The target is an ankyrin repeat domain-containing protein from Peronosporaceae.

Target sequence: MKKGDVSWRSKQRAFLDAAADGNLAAVDTWLEGRDDGKGDVNATMGEGWTALQYAVAHARLAIVQRLLQESAIDLNATTM

Starting antibody Fv, with heavy and light chains each numbered sequentially: VH: QVQLVQSGAEVKKPGSSVKVSCKASGGDILSQPMSWVRQAPGQGLEWMGGILPVVGTANYAQKFQGRVTITADESSAYMELSSLRSEDTAVYYCATREYIGLEAVNAYWGQGTLVTVSS VL: DIQMTQSPSTLSASVGDRVTITCRASQNIDGDLAWYQQKPGKAPNLLIYKASTQHTGVPSRFSGSGSGTEFTLTISSLQPDDLATYYCQQYDDKMTFGQGTKVEVK

Predicted starting complex, target first:
């Protein structure tokens, strides 16, 4: 399944919302992947904010720690 | 509840820069993105970019990359547009989303700042 | 960038008429679409988000529908207070507004 299809975009929205809300299980669902592939840890929607930036902005420590485990994480997206 | 109050109207010469401020009060809105949207007279709305104030990171629309700088402090966001031209004459709005939902939609808007660029 | 095309550009209708405004995206944006109302001299006011969800306090006569690339804002019974320009906005990738639909009330 391609990353630009309807299902993929809905999952991408859910991932970013989960990072802001502190929902670790939903973050794990995106990052661990499924039959349709792993989610991009640096995915953005709308104005271009990443999950890491949202997690930092909302002080979601567990989410930040989880995201930092990903080798592909873009650490230059924040000023922490 | 949430209020965004912008700086006053400005008249600028071509080639100069303008910096518009947007003071936020009420709620914890600076943990959400703050967007800048402009509207030329008689024209539609155009997103310029935004900032996530707590993190300090700004993102820009491709059209404005290189000419616009968006910054923030604890209570305000700022948009500076350089190398002004007559077609930059517009009302400039700051706007922010509601805290919950994280949809990139703007529920709260400043009153607008008219910037007129003329020789 | 995702282009948003509204139609019509201008419409004139009578009080009580059903008004329909269409917005088309240049690519699939799922339901990541908002509608705004802007009255002369005022900032835009959020009406609808997620294609069909009314923002708090918006009169029930305003409704949204659609998904993917084609979206509709409907005013079930036009009121004098609905004199405004209406904009759609996608928020799937960056923010892009339609060019606006000016609604004139006879």
């Amino acid at each position: 399944m391609k990353k630009g299809d309807v299902s993929w975009r809905s999952k991408q929205r859910a991932f970013l919302d989960a990072a802001a809300d502190g929902n670790l299980a939903a973050v794990d669902t995106w990052l661990e992947g499924r039959d349709d592939g792993k989610g991009d840890v640096n995915a953005t929607m709308g104005e271009g904010w990443t999950a890491l930036q949202y997690a930092v902005a909302h002080a979601r420590l567990a989410i930040v720690q989880r995201l930092l485990q990903e080798s592909a994480i873009d650490l230059n997206a924040t000023t922490m | 509840q949430v209020q965004l109050v912008q700086s006053g109207a400005e008249v600028k010469k071509p080639g100069s820069s303008v910096k518009v401020s947007c003071k936020a009060s009420g709620g914890d809105i600076l943990s959400q993105p703050m967007s800048w949207v402009r509207q030329a007279p008689g024209q539609g709305l155009e997103w310029m970019g935004g900032i996530l104030p707590v993190v300090g990171t700004a993102n820009y629309a491709q059209k404005f990359q290189g000419r616009v700088t968006i910054t923030a402090d604890e209570s305000s966001a700022y948009m500076e547009l350089s190398s002004l031209r007559s077609e930059d004459t517009a009302v400039y709005y700051c706007a922010t989303r509601e805290y919950i939902g994280l949809e990139a939609v703007n529920a709260y808007w400043g009153q607008g700042t008219l910037v007129t660029v003329s020789s | 960038d995702i282009q948003m095309t509204q139609s019509p550009s201008t419409l004139s209708a009578s009080v009580g008429d059903r008004v329909t405004i269409t917005c088309r995206a240049s690519q699939n944006i799922d339901g990541d679409l908002a509608w705004y109302q802007q009255k002369p001299g005022k900032a835009p006011n959020l009406l609808i988000y997620k294609a069909s969800t009314q923002h708090t306090g918006v009169p029930s006569r305003f409704s949204g529908s659609g998904s993917g690339t084609e979206f509709t804002l409907t005013i079930s019974s036009l009121q004098p207070d609905d004199l405004a320009t209406y904009y759609c906005q996608q928020y799937d990738d960056k923010m892009t507004f339609g060019q606006g639909t000016k609604v004139e009330v006879k």

All structures and outcomes described here are computed predictions, and none has been measured in an experiment.

## Variant 1: heavy G50F/L52M

Heavy G50F/L52M ranks far lower than the starting design, which remains the baseline. In that design, heavy Gly50 grazes target Glu47 and Trp49, while heavy Leu52 rests against target Trp49, Gln53 and Ala57. The variant cannot be placed reliably on the target. A phenyl ring may overcrowd the space beside the glycine, but the effects of the two replacements cannot be separated.

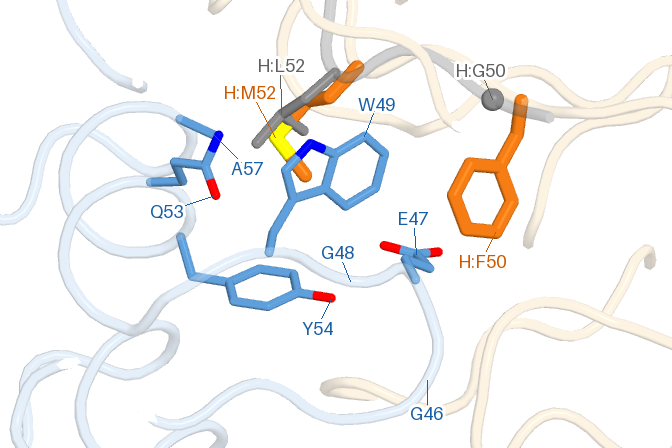
Heavy G50F/L52M, with old side chains in gray, new ones in orange and target residues, including Glu47, Trp49 and Gln53, in blue. These views use one predicted model apiece and draw its polar contacts as dashes; only those that persist from model to model count as bonds in the text.

## Variant 2: heavy A104N

Computed binding is essentially unchanged by heavy A104N. The alanine brushes target Glu47, and the asparagine instead skims target Met45, Gly46 and Tyr54. Heavy Thr57 also gains a hydrogen bond to target Gln53. Neither side chain at position 104 engages firmly, which may explain the indifference, and alanine stays.

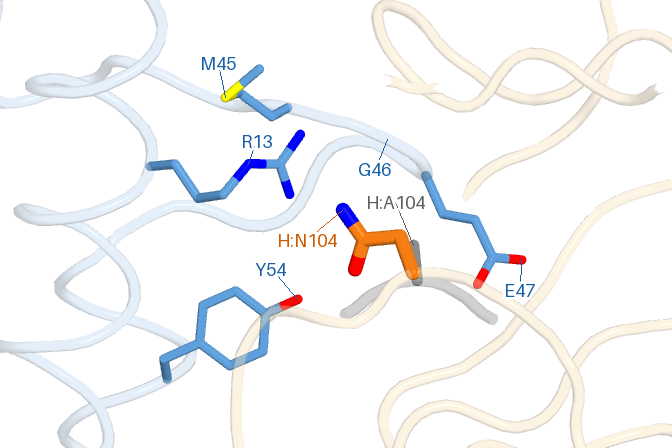
Heavy A104N with target Met45, Gly46, Glu47 and Tyr54.

## Variant 3: heavy T57S

Heavy T57S ranks about level with the baseline and is not adopted. Serine keeps the hydrogen bond to the backbone of target Ala77 and adds one to target Gln53, but loses threonine's packing against target Trp49. The new polar contact may offset the missing methyl group.

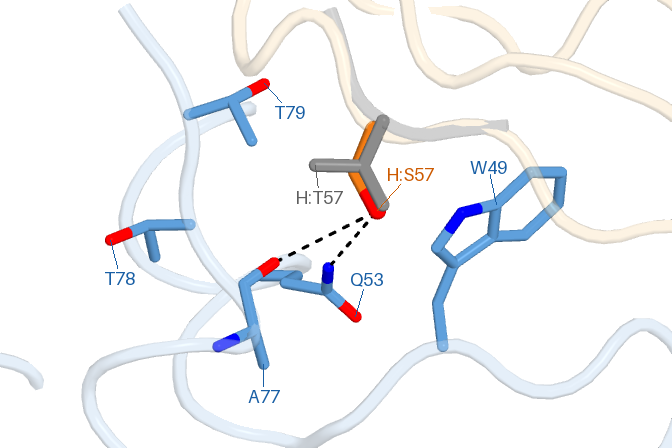
Heavy T57S with target Trp49, Gln53 and Ala77.

## Variant 4: heavy I51G/L52S, light N28F

Combining heavy I51G/L52S with light N28F gives a far poorer predicted binder, which is discarded. Heavy Ile51 and light Asn28 have only marginal target contacts in the baseline, whereas heavy Leu52 covers target Trp49, Gln53 and Ala57. Losing that nonpolar cover is a plausible cause, although three simultaneous changes and an uncertain modelled complex leave the question open.

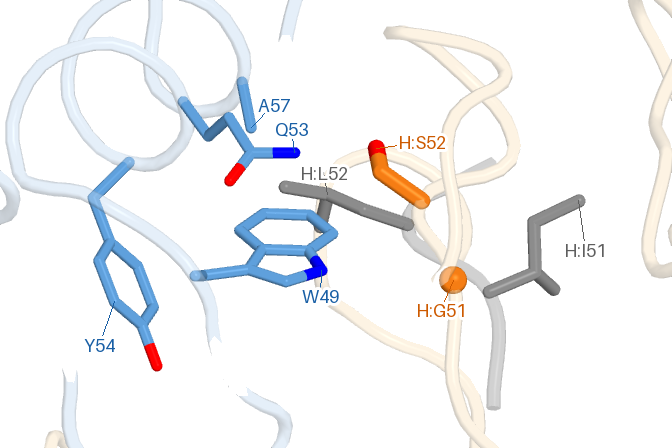
Heavy I51G/L52S with target Trp49, Gln53, Tyr54 and Ala57.

## Variant 5: heavy L52F/V55T/G56T

Heavy L52F/V55T/G56T is predicted to impair binding, so the baseline stands. Heavy Leu52 and Val55 normally share the helical surface at target Gln53 and Ala57, with heavy Gly56 just reaching target Thr79. No dependable arrangement emerges for the variant. Added bulk at heavy 52 or 56, or a hydroxyl in the valine's packing site, could each disturb the fit.

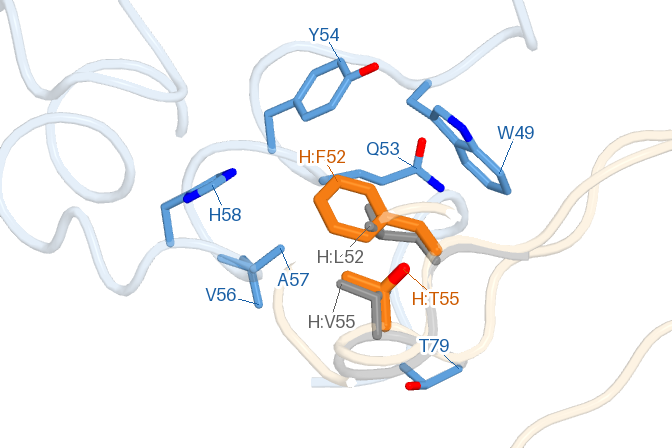
Heavy L52F/V55T, laid onto the earlier design's pose, with target Trp49, Gln53, Val56 and Ala57.

## Variant 6: heavy L102V

With heavy L102V, computed binding goes up. Leucine lies against the charged target Asp17. Valine instead meets target Leu16 and Tyr54, while its backbone hydrogen-bonds to that aspartate. The gain probably reflects better pairing, with hydrocarbon against nonpolar surface and a polar partner for the acid. This variant becomes the baseline.

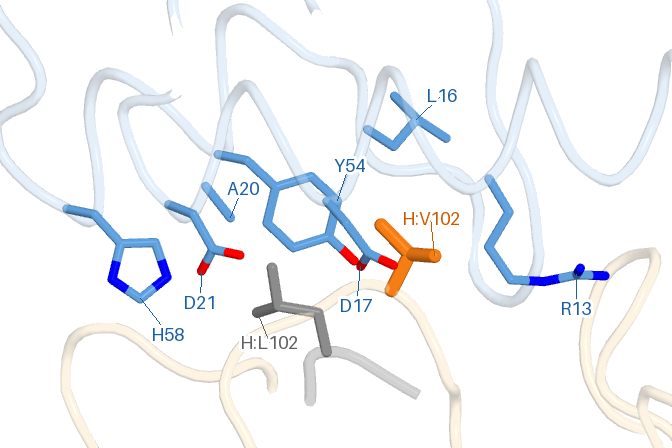
Heavy L102V with target Leu16, Asp17 and Tyr54.

## Variant 7: heavy L52I

Heavy L52I makes little difference to predicted binding. Isoleucine holds on to target Trp49 but gives up leucine's contacts with target Gln53 and Ala57, and heavy Val55 also loses its packing against that glutamine. An aliphatic group beside the tryptophan may therefore be the main requirement here. Leucine is retained.

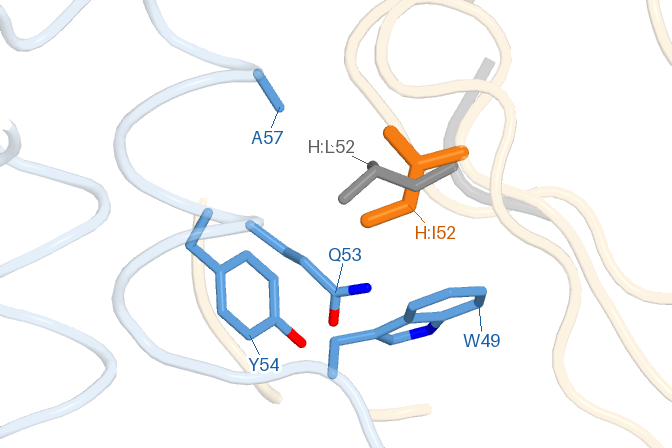
Heavy L52I with target Trp49, Gln53 and Ala57.

## Variant 8: heavy L52R

Computed binding goes down sharply with heavy L52R, which is rejected. Leucine's seat among target Trp49, Gln53 and Ala57 gives way to a complex too uncertain to interpret. Because this replacement comes alone, the loss belongs to heavy position 52. A long, charged side chain probably fits poorly in this compact, largely nonpolar patch.

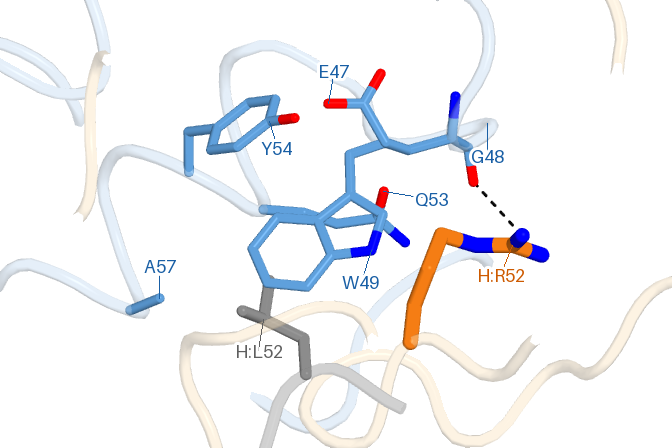
Heavy L52R with target Glu47, Trp49, Gln53 and Ala57.

## Variant 9: heavy L52F/V55Y

The heavy L52F/V55Y variant is a much poorer predicted binder and is set aside. In the baseline, the two aliphatic side chains together cover target Trp49, Gln53, Val56, Ala57 and Thr78. Their aromatic successors yield no trustworthy binding geometry. Both variants containing heavy Phe52 fare badly, suggesting a size limit, though neither tests it alone.

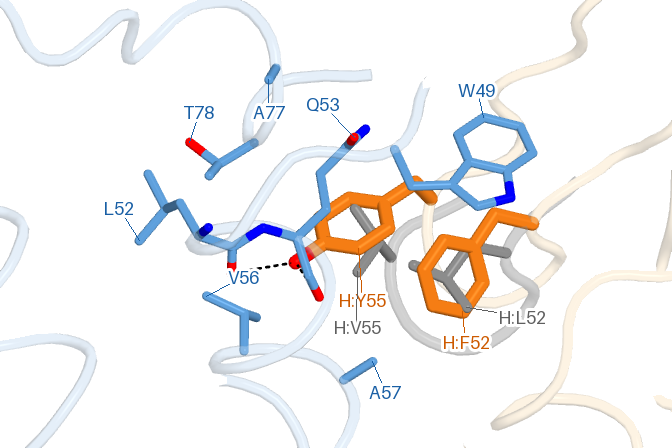
Heavy L52F/V55Y with target Trp49, Gln53, Val56, Ala57 and Thr78.

## Variant 10: heavy P33I/I100L

Heavy P33I/I100L is predicted to improve binding, and both replacements join the baseline. Heavy Ile33 leans on target Trp49, as proline does. At heavy 100, leucine exchanges contact with target Ala20 for Tyr54, stays against target His58 and adds a backbone hydrogen bond to it. Light Tyr91 gains a main-chain hydrogen bond with target Gly46.

In return, heavy Val55 leaves target Ala57 and heavy Val102 loses its bond to target Asp17. Leucine's branching may suit the aromatic pair better, but either replacement could supply the benefit.

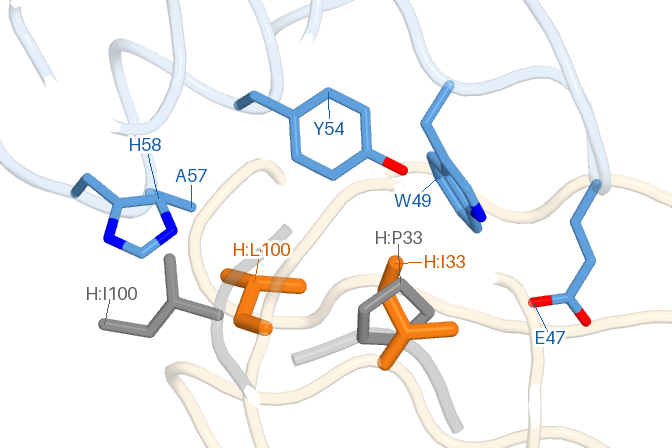
Heavy P33I/I100L, with the old binder laid onto the new pose, beside target Trp49, Tyr54 and His58.

## Variant 11: heavy L100Q

Heavy L100Q ranks lower, and leucine stays. Glutamine preserves the backbone hydrogen bond to target His58 but no longer nestles against that ring or target Tyr54. Hydrogen bonds from heavy Arg97 to target Tyr54 and from light Tyr91 to target Gly46 also disappear, although heavy Thr57 gains one to target Trp49. The aromatic patch appears to prefer a hydrocarbon partner to an amide.

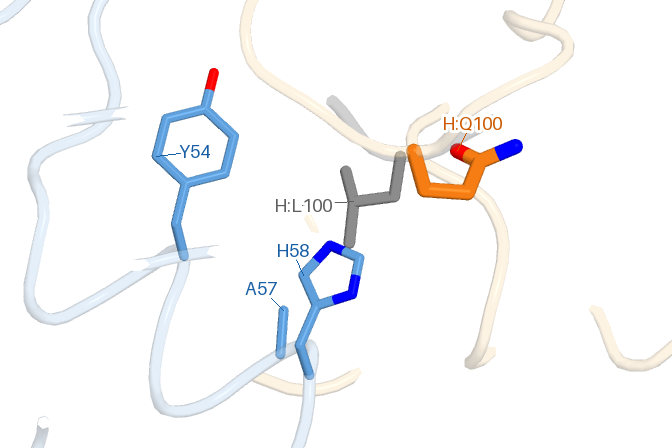
Heavy L100Q with target Tyr54, Ala57 and His58.

## Variant 12: heavy I51R

Heavy I51R is predicted to impair binding and is not kept. Both side chains only brush target Trp49, so direct contacts do not explain the loss. Target Tyr54, however, loses its hydrogen bond from heavy Arg97 and its contact with heavy Leu100, while gaining one with heavy Leu52. Arginine may act indirectly by shifting the neighboring loops.

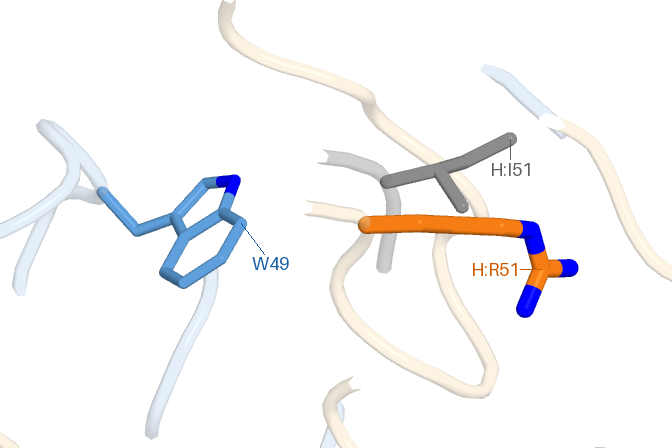
Heavy I51R with target Trp49.

## Variant 13: heavy G50M/T57D/L100H

Heavy G50M/T57D/L100H ranks far below the baseline and is dropped. The replaced glycine and threonine border target Trp49, and the leucine sits against target Tyr54 and His58. The new contacts cannot be assigned with confidence. Crowding at heavy 50, a charge at 57 and greater polarity at 100 are all possible causes.

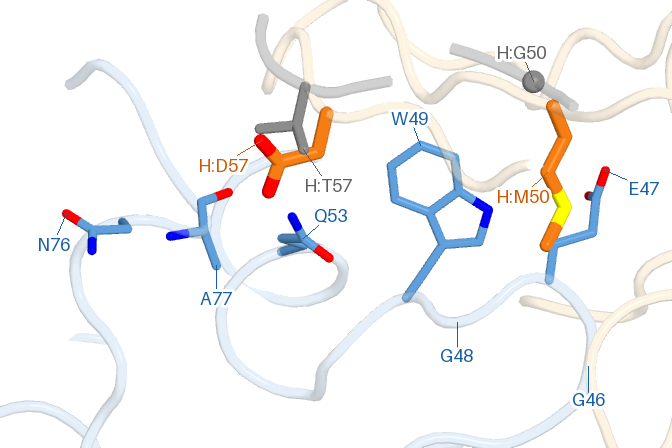
Heavy G50M/T57D, laid onto the earlier design's pose, with target Glu47, Trp49, Gln53 and Ala77.

## Variant 14: heavy L52I/N59F

With heavy L52I/N59F, computed binding goes down steeply, and the baseline is unchanged. Heavy Asn59 normally lies against target Trp49 and hydrogen-bonds to the backbone of target Glu47 and Gly48, bonds that a phenyl ring cannot make. The variant has no reliable placement. Since heavy L52I alone is tolerated in an earlier baseline, N59F is the likelier cause.

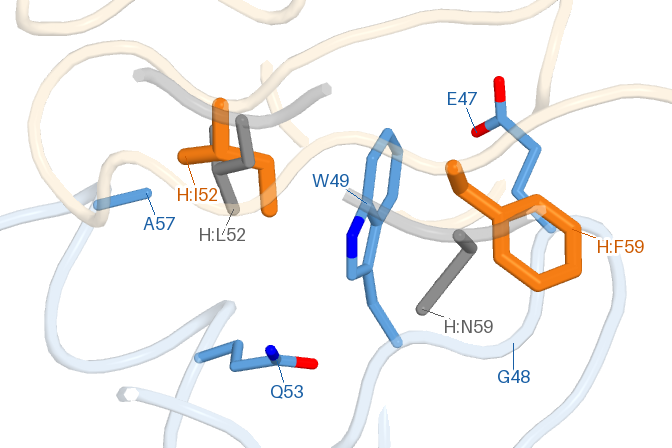
Heavy L52I/N59F with target Glu47, Gly48 and Trp49.

## Variant 15: heavy G101R/V102M, light K94G

Heavy G101R/V102M together with light K94G makes a better predicted binder, and all three replacements enter the baseline. Where heavy Gly101 only skims target Tyr54, arginine forms salt bridges with target Asp17 and Asp21. Heavy Met102 keeps valine's contacts with target Leu16 and Tyr54, extends to target Arg13 and Met45, and trades packing against target Asp17 for a backbone hydrogen bond.

Light Gly94 preserves the main-chain bond with target Gly46, which needs no side chain. Light Asp30 shifts its packing from target Arg9 to Arg13, with which light Asp92 gains a salt bridge. Charge pairing and methionine's flexible reach plausibly both help, though no replacement is tested separately.

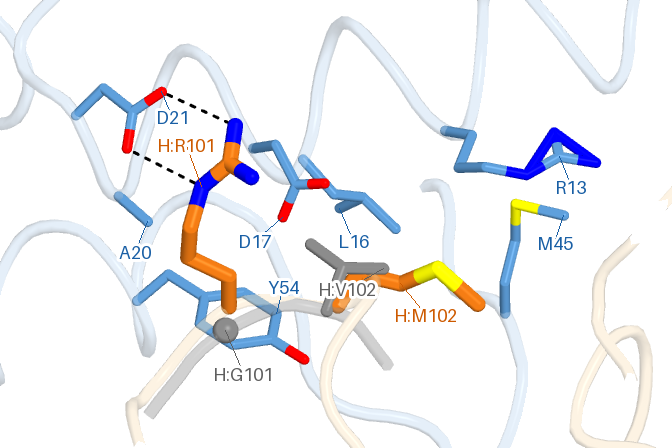
Heavy G101R/V102M with target Arg13, Leu16, Asp17, Asp21, Met45 and Tyr54.

## Variant 16: heavy I33V/I51L/G56R

Heavy I33V/I51L/G56R ranks lower and is not carried forward. Heavy Val33 still meets target Trp49, and position 51 remains peripheral. Heavy Arg56 finds no stable partner in place of glycine's faint contact with target Thr79. Next door, heavy Val55 loses its main-chain bond with target Thr79 and its packing against target Gln53. Glycine may permit a turn that supports these contacts, although it is never replaced alone.

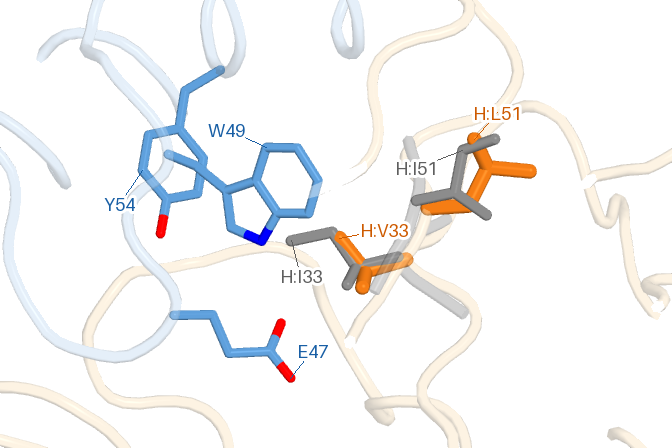
Heavy I33V/I51L with target Glu47, Trp49 and Tyr54.

## Variant 17: light D32G

Predicted binding holds roughly steady with light D32G. Glycine gives up the aspartate's packing and salt bridge with target Arg13, but heavy Glu103 now lies against that arginine and the backbone of light Ile29 hydrogen-bonds to it. These neighbors may compensate for the lost bridge. The baseline keeps aspartate.

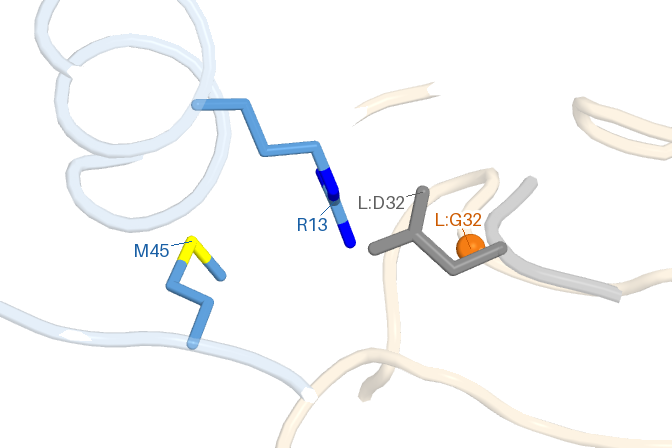
Light D32G with target Arg13 and Met45.

## Variant 18: light N28L

Light N28L ranks about the same as the baseline and is not taken up. Both side chains rest on target Val6, so greater hydrophobicity brings no evident advantage. Elsewhere, light Asp30 gains contacts with target Ser10 and Arg13, while heavy Val55 loses its bonds to target Thr79 and light Asp92 its bridge to target Arg13. These shifts may cancel.

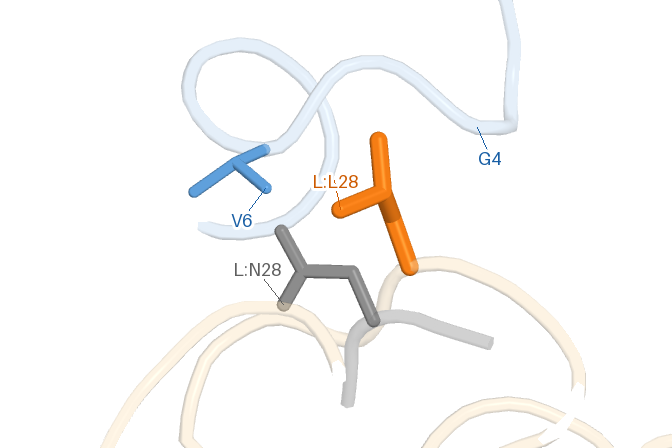
Light N28L with target Gly4 and Val6.

## The resulting design

Variant 15 is the best design overall and ranks far higher than the start. It carries heavy P33I/I100L/G101R/L102M and light K94G.

Final sequence: VH: QVQLVQSGAEVKKPGSSVKVSCKASGGDILSQIMSWVRQAPGQGLEWMGGILPVVGTANYAQKFQGRVTITADESSAYMELSSLRSEDTAVYYCATREYLRMEAVNAYWGQGTLVTVSS VL: DIQMTQSPSTLSASVGDRVTITCRASQNIDGDLAWYQQKPGKAPNLLIYKASTQHTGVPSRFSGSGSGTEFTLTISSLQPDDLATYYCQQYDDGMTFGQGTKVEVK

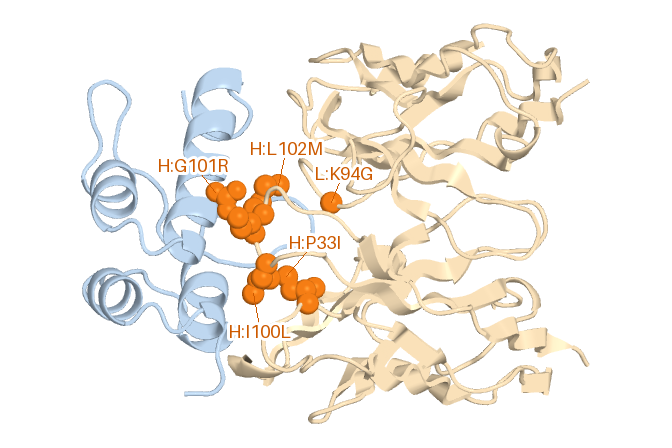
The whole final complex, with the target in pale blue, the binder in pale orange and side chains that differ from the start as orange spheres.

## What the target asks of a binder

The predictions favor a third heavy-chain binding loop that matches both the nonpolar and the acidic surfaces of the target helices, and every improvement includes a change there. Leucine suits heavy 100, against target Tyr54 and His58. Methionine at heavy 102 reaches target Leu16, Met45 and Tyr54, while arginine at heavy 101 pairs with target Asp17 and Asp21, although the evidence for these two is joint.

They also favor preserving the contacts around the target loop bearing Glu47 and Trp49. Heavy Ser35, Trp47 and Arg97, none of them varied, give the glutamate polar and charged partners, and the amide of heavy Asn59 bonds to the loop's backbone. Medium aliphatic side chains at heavy 33 and 52 meet the tryptophan, heavy Val55 covers the adjoining helix, and a small hydroxyl residue at heavy 57 reaches the backbone of target Ala77. Light Asp30, Asp32 and Asp92 form an acidic patch facing target Arg9 and Arg13, though light Asp32 alone appears dispensable.

The clearest things to avoid are arginine at heavy 51 or 52 and glutamine at heavy 100, each predicted to impair binding by itself. Combined replacements argue more tentatively against enlarging heavy Gly50 or Gly56 and against aromatic rings at heavy 52, 55 or 59. Across this second heavy-chain loop, the predictions favor the compact side chains already present.